# A nanobody against bacterial holo-[acyl-carrier-protein] synthase

The starting design is a 117-residue nanobody lying across a strand of bacterial holo-[acyl-carrier-protein] synthase and the loop and helix that follow it. Every structure and binding outcome here is predicted from modeled complexes, not measured.

Target: MIIGLGIDIVDIARLEAIYSRFGRRFLEKIFTPRELSVLPDNALSHIAGRFAAKEAAVKALGTGFSRGIGPQDIETLRNENGDPQLHFLQQAALRAQSLGVARGHLSISHERSVAAAVVVLEA

Starting design: EVQLVESGGGLVQTGGSLRLSCTASGSLSSIYYMGWYRQVPGTQYELVAGIYDDGTTKYEDSVKGRFTISRDNAKNTLYLQMNSLKPEDTGMYYCAGISESSVTPSWGQGTQVTVSS

Folding the sequences together gives this model.
């Protein structure tokens, strides 16, 4: 049974402008240390996709970034097949448990100017 | 699938100490993040402490300096050392772990901690 759905779209040029001004401090507010350790060298499109994924995930939880749920509570790492895998940590884990989330699906797509992410949560 | 079993709860006086253990049925190396959560009667669940497979830790502010989380991968065991216990630490304590293939943690059944005045 589907219990949550979220979509988000990120403008890559706008993200680039933020990243150019704030650098690693921007990334450290959004990504966990584990996520930062696997970033590719020319990572802007990757960063945009993963940021969109975190926004989509909290929309699917029905909270947004509220009630103690921050971007670092949503982790997106690659699984053994190389596909992005969604993990709810800390306060997001508690929200997901309260909703009865058993499985999560994440898809990320990129074009030259945007990144998009969709999250579906099932009981 | 990993099963988690908590132990070490009990009744203790204010200022006392307890050590909680959480033993995994599978290898802890497949679980990259583990944590202790608690539910104080009449409240929502809250994070107490968490630890990644690389040893990085996080603590809820009210327990910082009093509680220490650690993991022993060789023994497939997660620990929570609780010192300087207060009555507000009373609650059911749950061990939770998340594998790379799971969206949400696996949860233990809990162990009761009661701190008397």
């Amino acid at each position: 049974m589907i219990i949550g759905l979220g979509i988000d779209i990120v403008d890559i040029a706008r993200l680039e402008a933020i990243y150019s001004r704030f650098g690693r401090r921007f990334l450290e507010k959004i990504f966990t240390p584990r996520e930062l350790s696997v970033l590719p060298d020319n990572a802007l499109s990757h960063i945009a996709g993963r940021f969109a994924a975190k926004e989509a995930a909290v929309k699917a939880l029905g909270t947004g970034f509220s009630r103690g749920i921050g971007p670092q509570d949503i982790e997106t790492l690659r699984n053994e097949n190389g596909d992005p895998q969604l993990h709810f940590l800390q306060q997001a884990a508690l929200r997901a448990q309260s909703l009865g989330v058993a499985r999560g699906h994440l898809s990320i797509s990129h074009e030259r100017s945007v990144a998009a992410a969709v999250v579906v949560l099932e009981a | 699938e990993v099963q988690l079993v908590e132990s070490g709860g009990g009744l203790v006086q204010t200022g006392g100490s307890l050590r909680l253990s959480c033993t995994a049925s599978g290898s802890l190396s497949s679980i990259y993040y583990m944590g202790w959560y608690r539910q104080v009667p009449g409240t929502q669940y809250e994070l107490v402490a968490g630890i990644y497979d690389d040893g990085t830790t996080k603590y809820e502010d009210s327990v910082k300096g009093r509680f220490t989380i650690s993991r022993d991968n060789a023994k497939n065991t997660l620990y929570l050392q609780m010192n300087s216990l207060k009555p507000e630490d009373t609650g059911m304590y749950y061990c939770a772990g998340i594998s790379e293939s799971s969206v949400t943690p696996s949860w233990g059944q809990g162990t009761q901690v009661t701190v008397s005045s």

Numbering is sequential along each chain, not by an antibody scheme. The binder's CDR3 follows the target strand, making backbone hydrogen bonds to H87 and F88. Binder D53 and E100 form salt bridges with target R34, while Y33, Y52 and I98 gather around target L89. Framework residues Y37, Y45 and W107 cover target L94 on the helix. This is the first working design.

## 1. D53L+P105T

Binder D53 in CDR2 pairs with target R34, and P105 in CDR3 rests on target A93. My read is a probable loss in predicted affinity. The variant has no reliable modeled placement. Leucine cannot keep the salt bridge and threonine loosens the backbone, so either could be responsible.

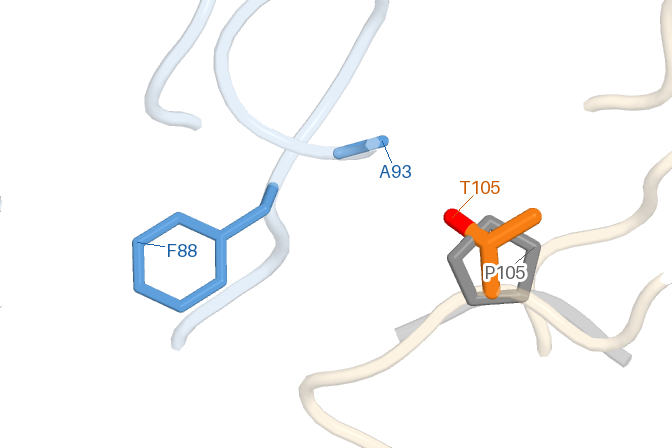
P105T near target F88 and A93, with the old side chain gray, the new one orange and target residues blue. Each close-up shows one of several predicted models, with close polar atoms joined by dashes; the discussion ignores those that don't recur across predictions.

## 2. I98F+V103W

In CDR3, I98 touches target H87 and L89. Binder V103 sits against target L86, F88, R103 and G104, pairing its backbone with F88. The predicted effect on binding is unfavorable. No convincing complex emerges, perhaps because one or both aromatic rings are too large for their sites.

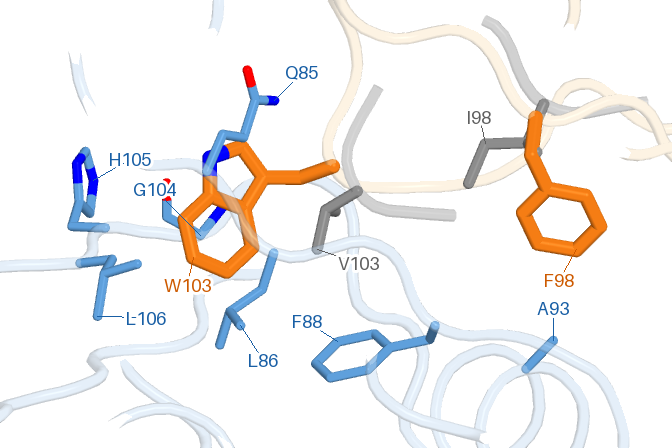
V103W and I98F, with target residues including L86, F88 and G104.

## 3. Y52N+V103I

Binder Y52 in CDR2 leans on target L89, and V103 lies beside target L86 and F88. Compared with the working design, this variant shows a predicted loss of affinity. Its position is uncertain. Losing the ring or crowding binder position 103 could each explain that.

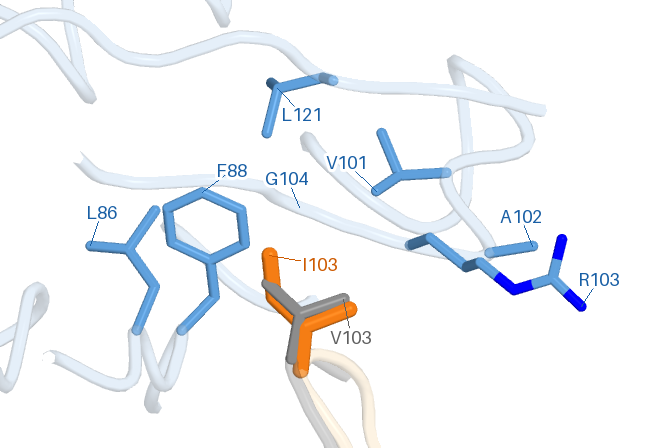
V103I among target L86, F88, R103 and G104.

## 4. Y32D

Binder Y32 in CDR1 lies against target R34 and H87 and hydrogen bonds to E75. Here the predicted result is weaker binding. The model cannot place the variant with confidence. Aspartate gives up the ring's surface and brings a negative charge toward target E75, which probably outweighs any attraction to R34.

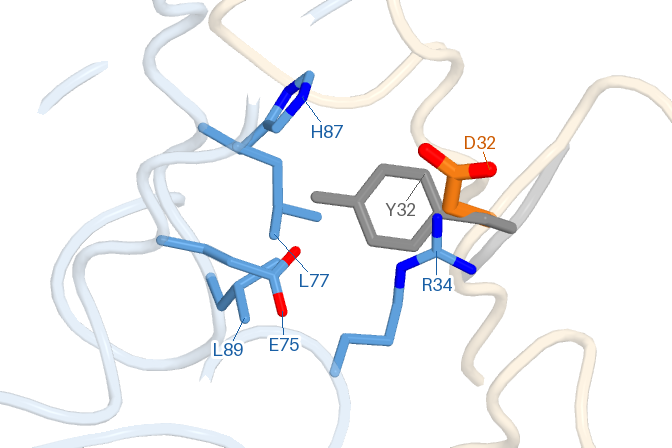
Y32D with target R34, E75, H87 and L89.

## 5. S99R+E100Q

In CDR3, S99 only grazes target H87, while E100 has a backbone hydrogen bond to H87 and a salt bridge to R34. The computed call is neutral, and neither mutation is kept. Binder R99 stays marginal, and Q100 retains the backbone bond but loses the salt bridge. That charge pair appears dispensable, at least alongside R99.

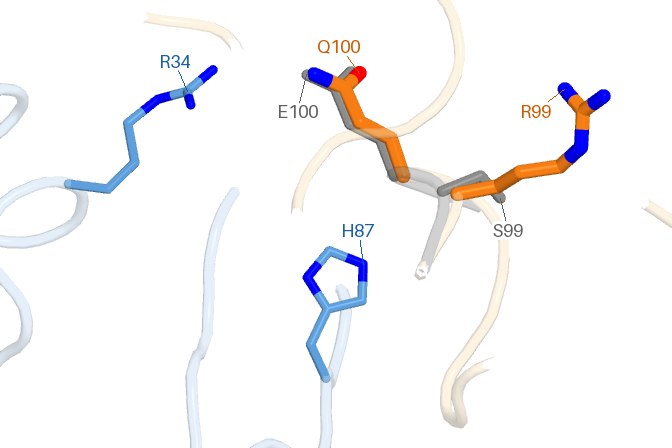
E100Q and S99R with target R34 and H87.

## 6. Y32W+Y33F

Binder Y32 contacts target R34, E75 and H87, and its CDR1 neighbor Y33 touches target L89. Against the working design, predicted affinity falls. There is no dependable pose to inspect. Tryptophan may be too bulky, though the missing hydroxyl at binder position 33 could also matter.

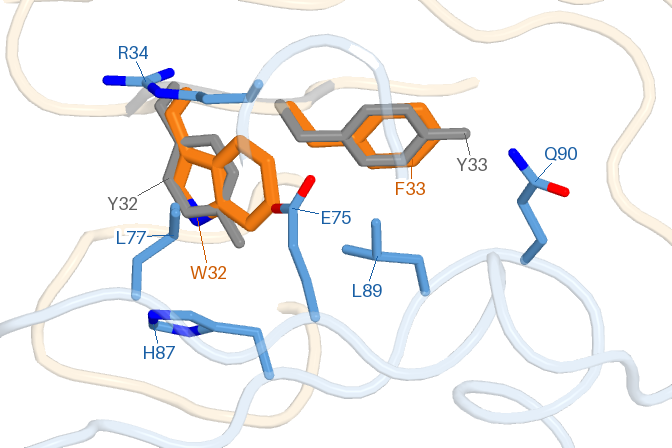
Y32W and Y33F, laid onto the earlier design's pose, with target R34, E75, H87, L89 and Q90.

## 7. Y32W+S102P

Tryptophan again replaces the binder tyrosine beside target R34 and H87, this time with a change to CDR3's S102, which has a backbone hydrogen bond to H87. My read is that predicted affinity drops. The docking is unresolved. Both Y32W variants fare poorly, but proline restricts the backbone and lacks an amide hydrogen, so tryptophan is not the only suspect.

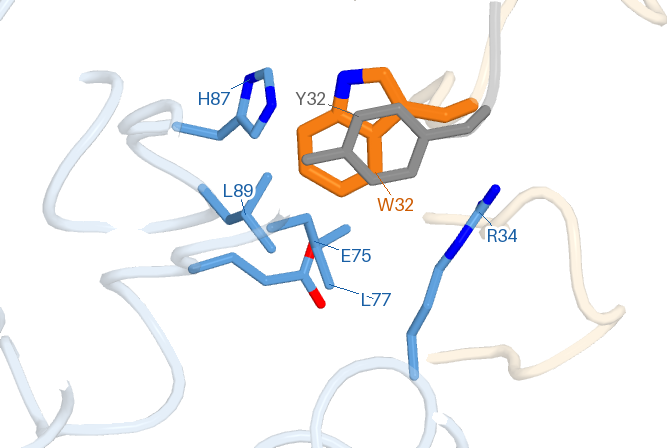
Y32W, laid onto the earlier design's pose, with target R34, E75, H87 and L89.

## 8. Y52I+V103I

Binder Y52 covers target L89, and V103 fits against the target strand at L86 and F88. The modeled effect is unfavorable, with no trustworthy placement. A hydrophobic replacement for Y52 does not rescue the combination. Suspicion falls on V103I, shared with variant 3, although both variants also remove the tyrosine.

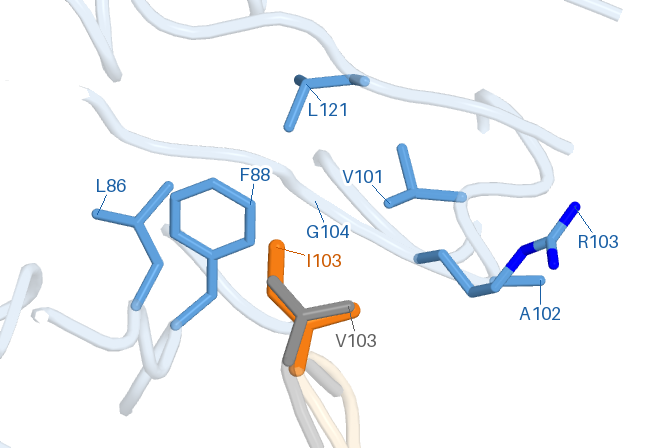
V103I with target L86, F88, V101, R103 and G104.

## 9. Y32D+T104I

Binder Y32 spans target R34, E75 and H87, and T104 in CDR3 touches target V101. Relative to the working design, the variant is predicted to lose affinity. It settles into no clear pose. Y32D does this alone, so little can be learned about T104I.

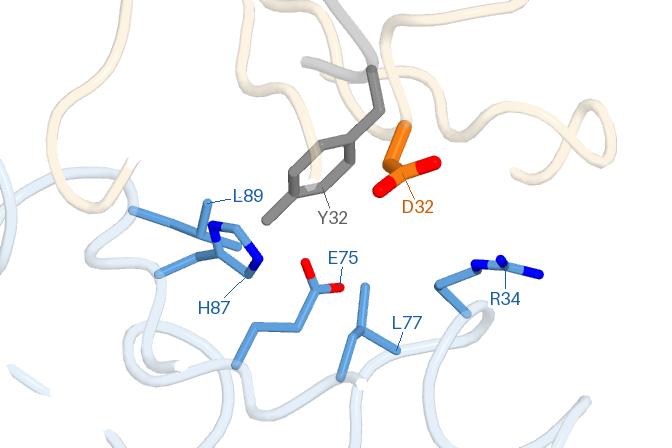
Y32D beside target R34, E75 and H87.

## 10. Y52D+E100T

Binder Y52 contacts target L89, and E100 engages target R34 and H87. The expected result is a loss in affinity. The modeled complex is unreliable. Since variant 5 tolerates losing the E100 salt bridge, a charge beside the target leucine is a plausible cause, though branched threonine might also disturb CDR3.

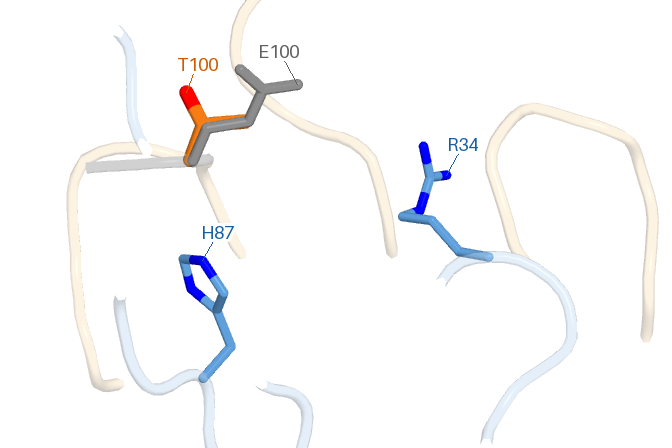
E100T with target R34 and H87.

## 11. S101L

Binder S101 in CDR3 makes only glancing contact with target Q85 and H87. The predicted effect on binding is unfavorable. The variant cannot be placed reliably, and the serine's sparse contacts do not explain why.

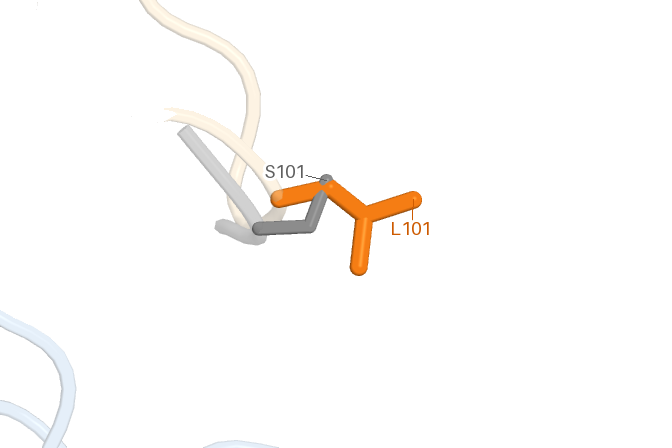
S101L, with no target residue close enough to be drawn.

## 12. D54Y+V103T

Binder D54 in CDR2 has no consistent target contact, while V103 meets target L86, F88, R103 and G104. Compared with the working design, this variant shows a predicted gain in affinity, and both mutations are carried forward.

Binder Y54 reaches target P33. T103 keeps the backbone pairing with F88 and the packing against L86, F88 and G104. It also adds hydrogen bonds to target Q85 and the backbones of L86 and G104. Threonine has nearly valine's shape, so its hydroxyl probably satisfies nearby polar groups without crowding them. Either mutation may supply the gain.

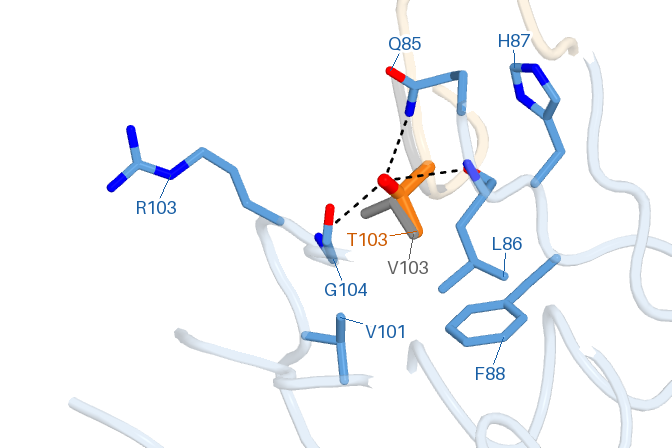
V103T with target Q85, L86, F88 and G104.

## 13. S99Q+T103N

Binder S99 brushes target H87, and T103 now bonds to target Q85, L86 and G104. My read is a large loss in predicted affinity. No credible pose remains. Position 99 accepts arginine in variant 5, so T103N is the likelier cause: asparagine is polar but has a different shape and reach.

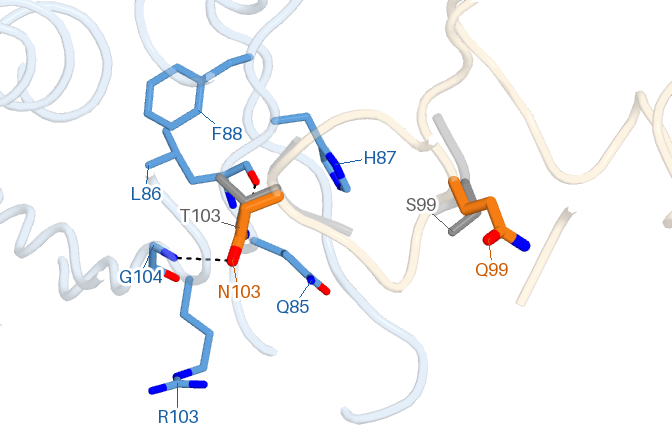
T103N and S99Q with target Q85, L86, H87, F88 and G104.

## 14. S101R

Binder S101 sits at the fringe of target Q85 and H87. The prediction is neutral, and the working design keeps serine. Arginine forms a salt bridge with target E80, perhaps too exposed to be worth much. Its tolerance suggests that size alone does not explain the S101L result.

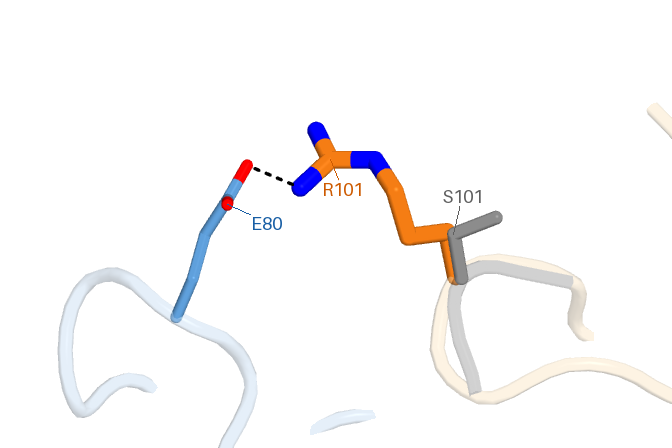
S101R with target E80.

## 15. T103A

Binder T103 combines hydrogen bonds to target Q85, L86 and G104 with packing against F88. Next to the working design, the alanine variant shows a large predicted loss of affinity. Its placement becomes uncertain. This single mutation establishes that the side chain matters in the model, probably for both its hydroxyl and the space it fills.

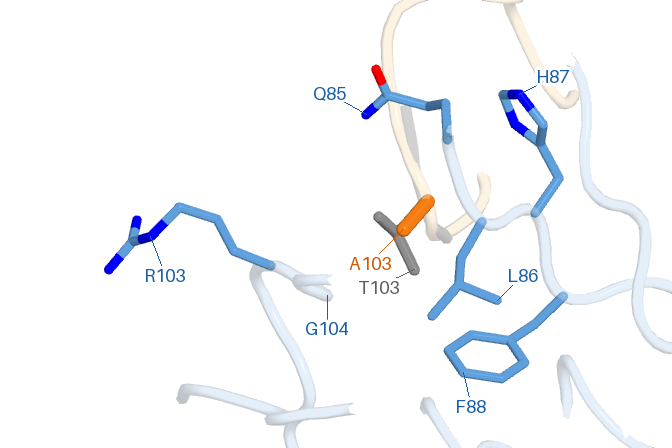
T103A with target Q85, L86, F88 and G104.

## 16. T104V+P105Y

Binder T104 touches target V101, and P105 rests on target A93. My read is a probable gain in predicted affinity, and both mutations join the working design.

Binder V104 contacts target V101 and A102. Y105 lies against target L89 and A93 and hydrogen bonds to the Q90 backbone. Elsewhere, binder Y54 gains contact with target R34, and W107 with L94. Binder Y33 loses target L89, L47 loses Q90, and Y37 loses its bond to the Q90 backbone. Broader hydrophobic coverage by CDR3 plausibly outweighs these losses, but the two mutations cannot be credited separately.

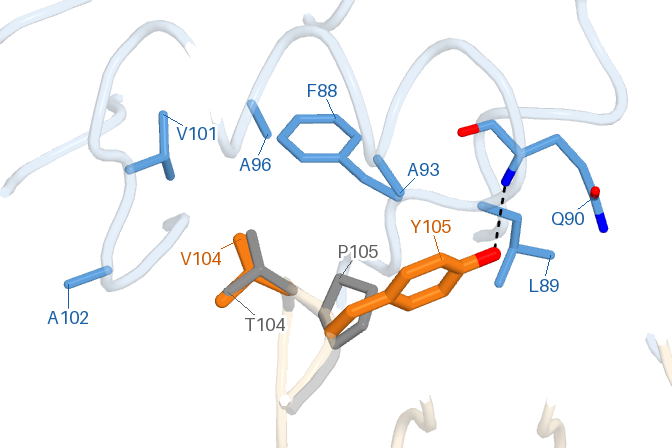
T104V and P105Y with target L89, Q90, A93, V101 and A102.

## 17. Y32F

Binder Y32 lies against target R34, E75 and H87, hydrogen bonding to E75. The predicted effect is strongly favorable, and Y32F is carried forward.

F32 keeps target R34 and H87, leaves E75 and picks up L89. Binder S102 also loses its backbone bond to target H87. Removing the hydroxyl probably frees the ring to settle toward the leucine, which seems worth more than the lost hydrogen bonds. Together with the aspartate and tryptophan variants, this points to a site that prefers a nonpolar ring of modest size.

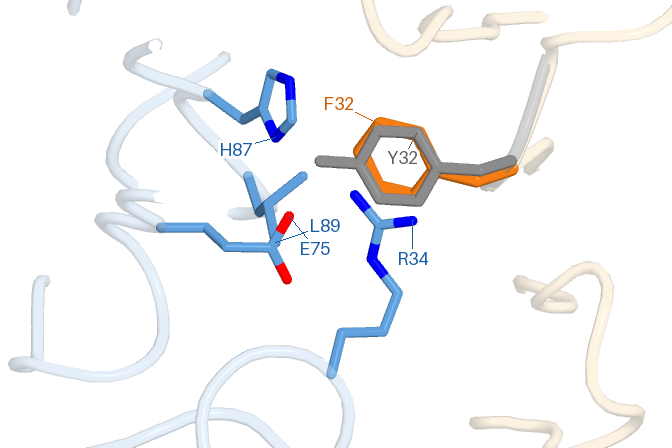
Y32F with target R34, E75, H87 and L89.

## 18. T103I+V104L

Binder T103 hydrogen bonds to target Q85, L86 and G104, and V104 touches target V101 and A102. Compared with the working design, predicted affinity drops sharply.

I103 retains the backbone pairing and touches target L86, F88 and R103, but all the hydroxyl's bonds disappear. L104 trades target A102 for F88. Binder Y33, Y52 and Y54 gain contacts with target Q90, L89 and P33 respectively, while Y37 loses a hydrogen bond to Q90. Extra packing apparently cannot replace threonine's polar network, though V104L may share the blame.

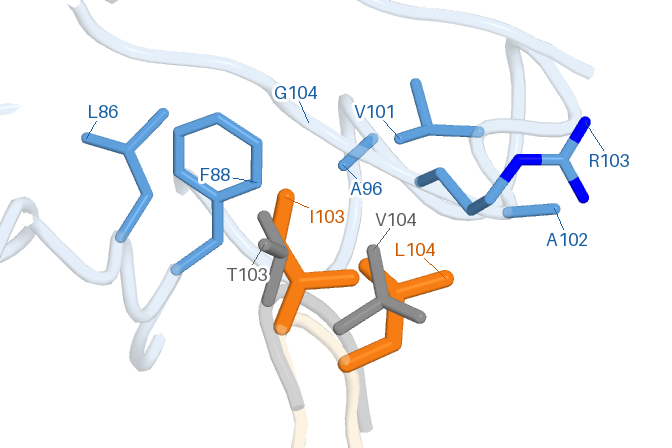
T103I and V104L with target L86, F88, V101, A102 and G104.

## 19. T103E

Binder T103 nestles against target L86, F88 and G104, with a hydrogen bond to Q85. Here the predicted result is much weaker binding. The model finds no secure placement. Glutamate is longer, charged and unable to donate hydrogen bonds as a hydroxyl does, so it probably fits poorly in this close space.

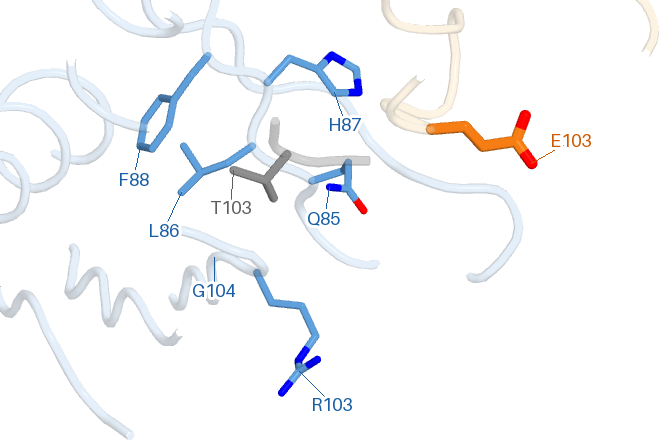
T103E, laid onto the earlier design's pose, with target Q85, L86, F88 and G104.

## What this target wants from a binder

The best design is variant 17, carrying Y32F+D54Y+V103T+T104V+P105Y. It is predicted to bind far better than the start, with a confidently modeled interface.

Final design: EVQLVESGGGLVQTGGSLRLSCTASGSLSSIFYMGWYRQVPGTQYELVAGIYDYGTTKYEDSVKGRFTISRDNAKNTLYLQMNSLKPEDTGMYYCAGISESSTVYSWGQGTQVTVSS

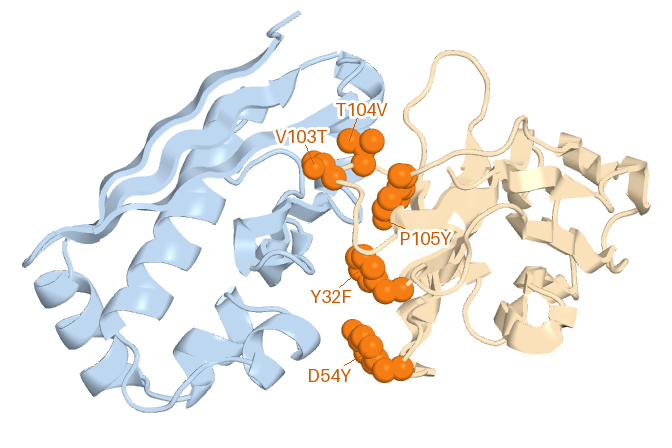
The whole final complex, with the target pale blue, the binder pale orange and side chains that differ from the start as orange spheres.

The predictions favor a CDR3 that pairs its backbone with target F88 and places threonine at binder position 103, where it can both pack and hydrogen bond to target Q85, L86 and G104. They also favor phenylalanine at binder position 32, against target R34, H87 and L89. These two positions have the clearest support from single mutations.

Around them, the predictions favor valine at binder position 104 against target V101 and A102, tyrosine at 105 over target L89 and A93, and tyrosine at 54 beside target R34, though each was tested only with another mutation. Binder I98 also covers target H87 and L89, Y33 and Y37 hydrogen bond to target Q90, and Y37, Y45 and W107 cover target L94.

Salt bridges appear to offer less, since losing the one at binder position 100 or adding one at 101 leaves predicted binding about the same. The predictions argue against alanine or glutamate at binder position 103, aspartate at 32 and leucine at 101. On the weaker evidence of paired mutations, they also discourage isoleucine, asparagine or tryptophan at 103, tryptophan at 32 and replacing Y52.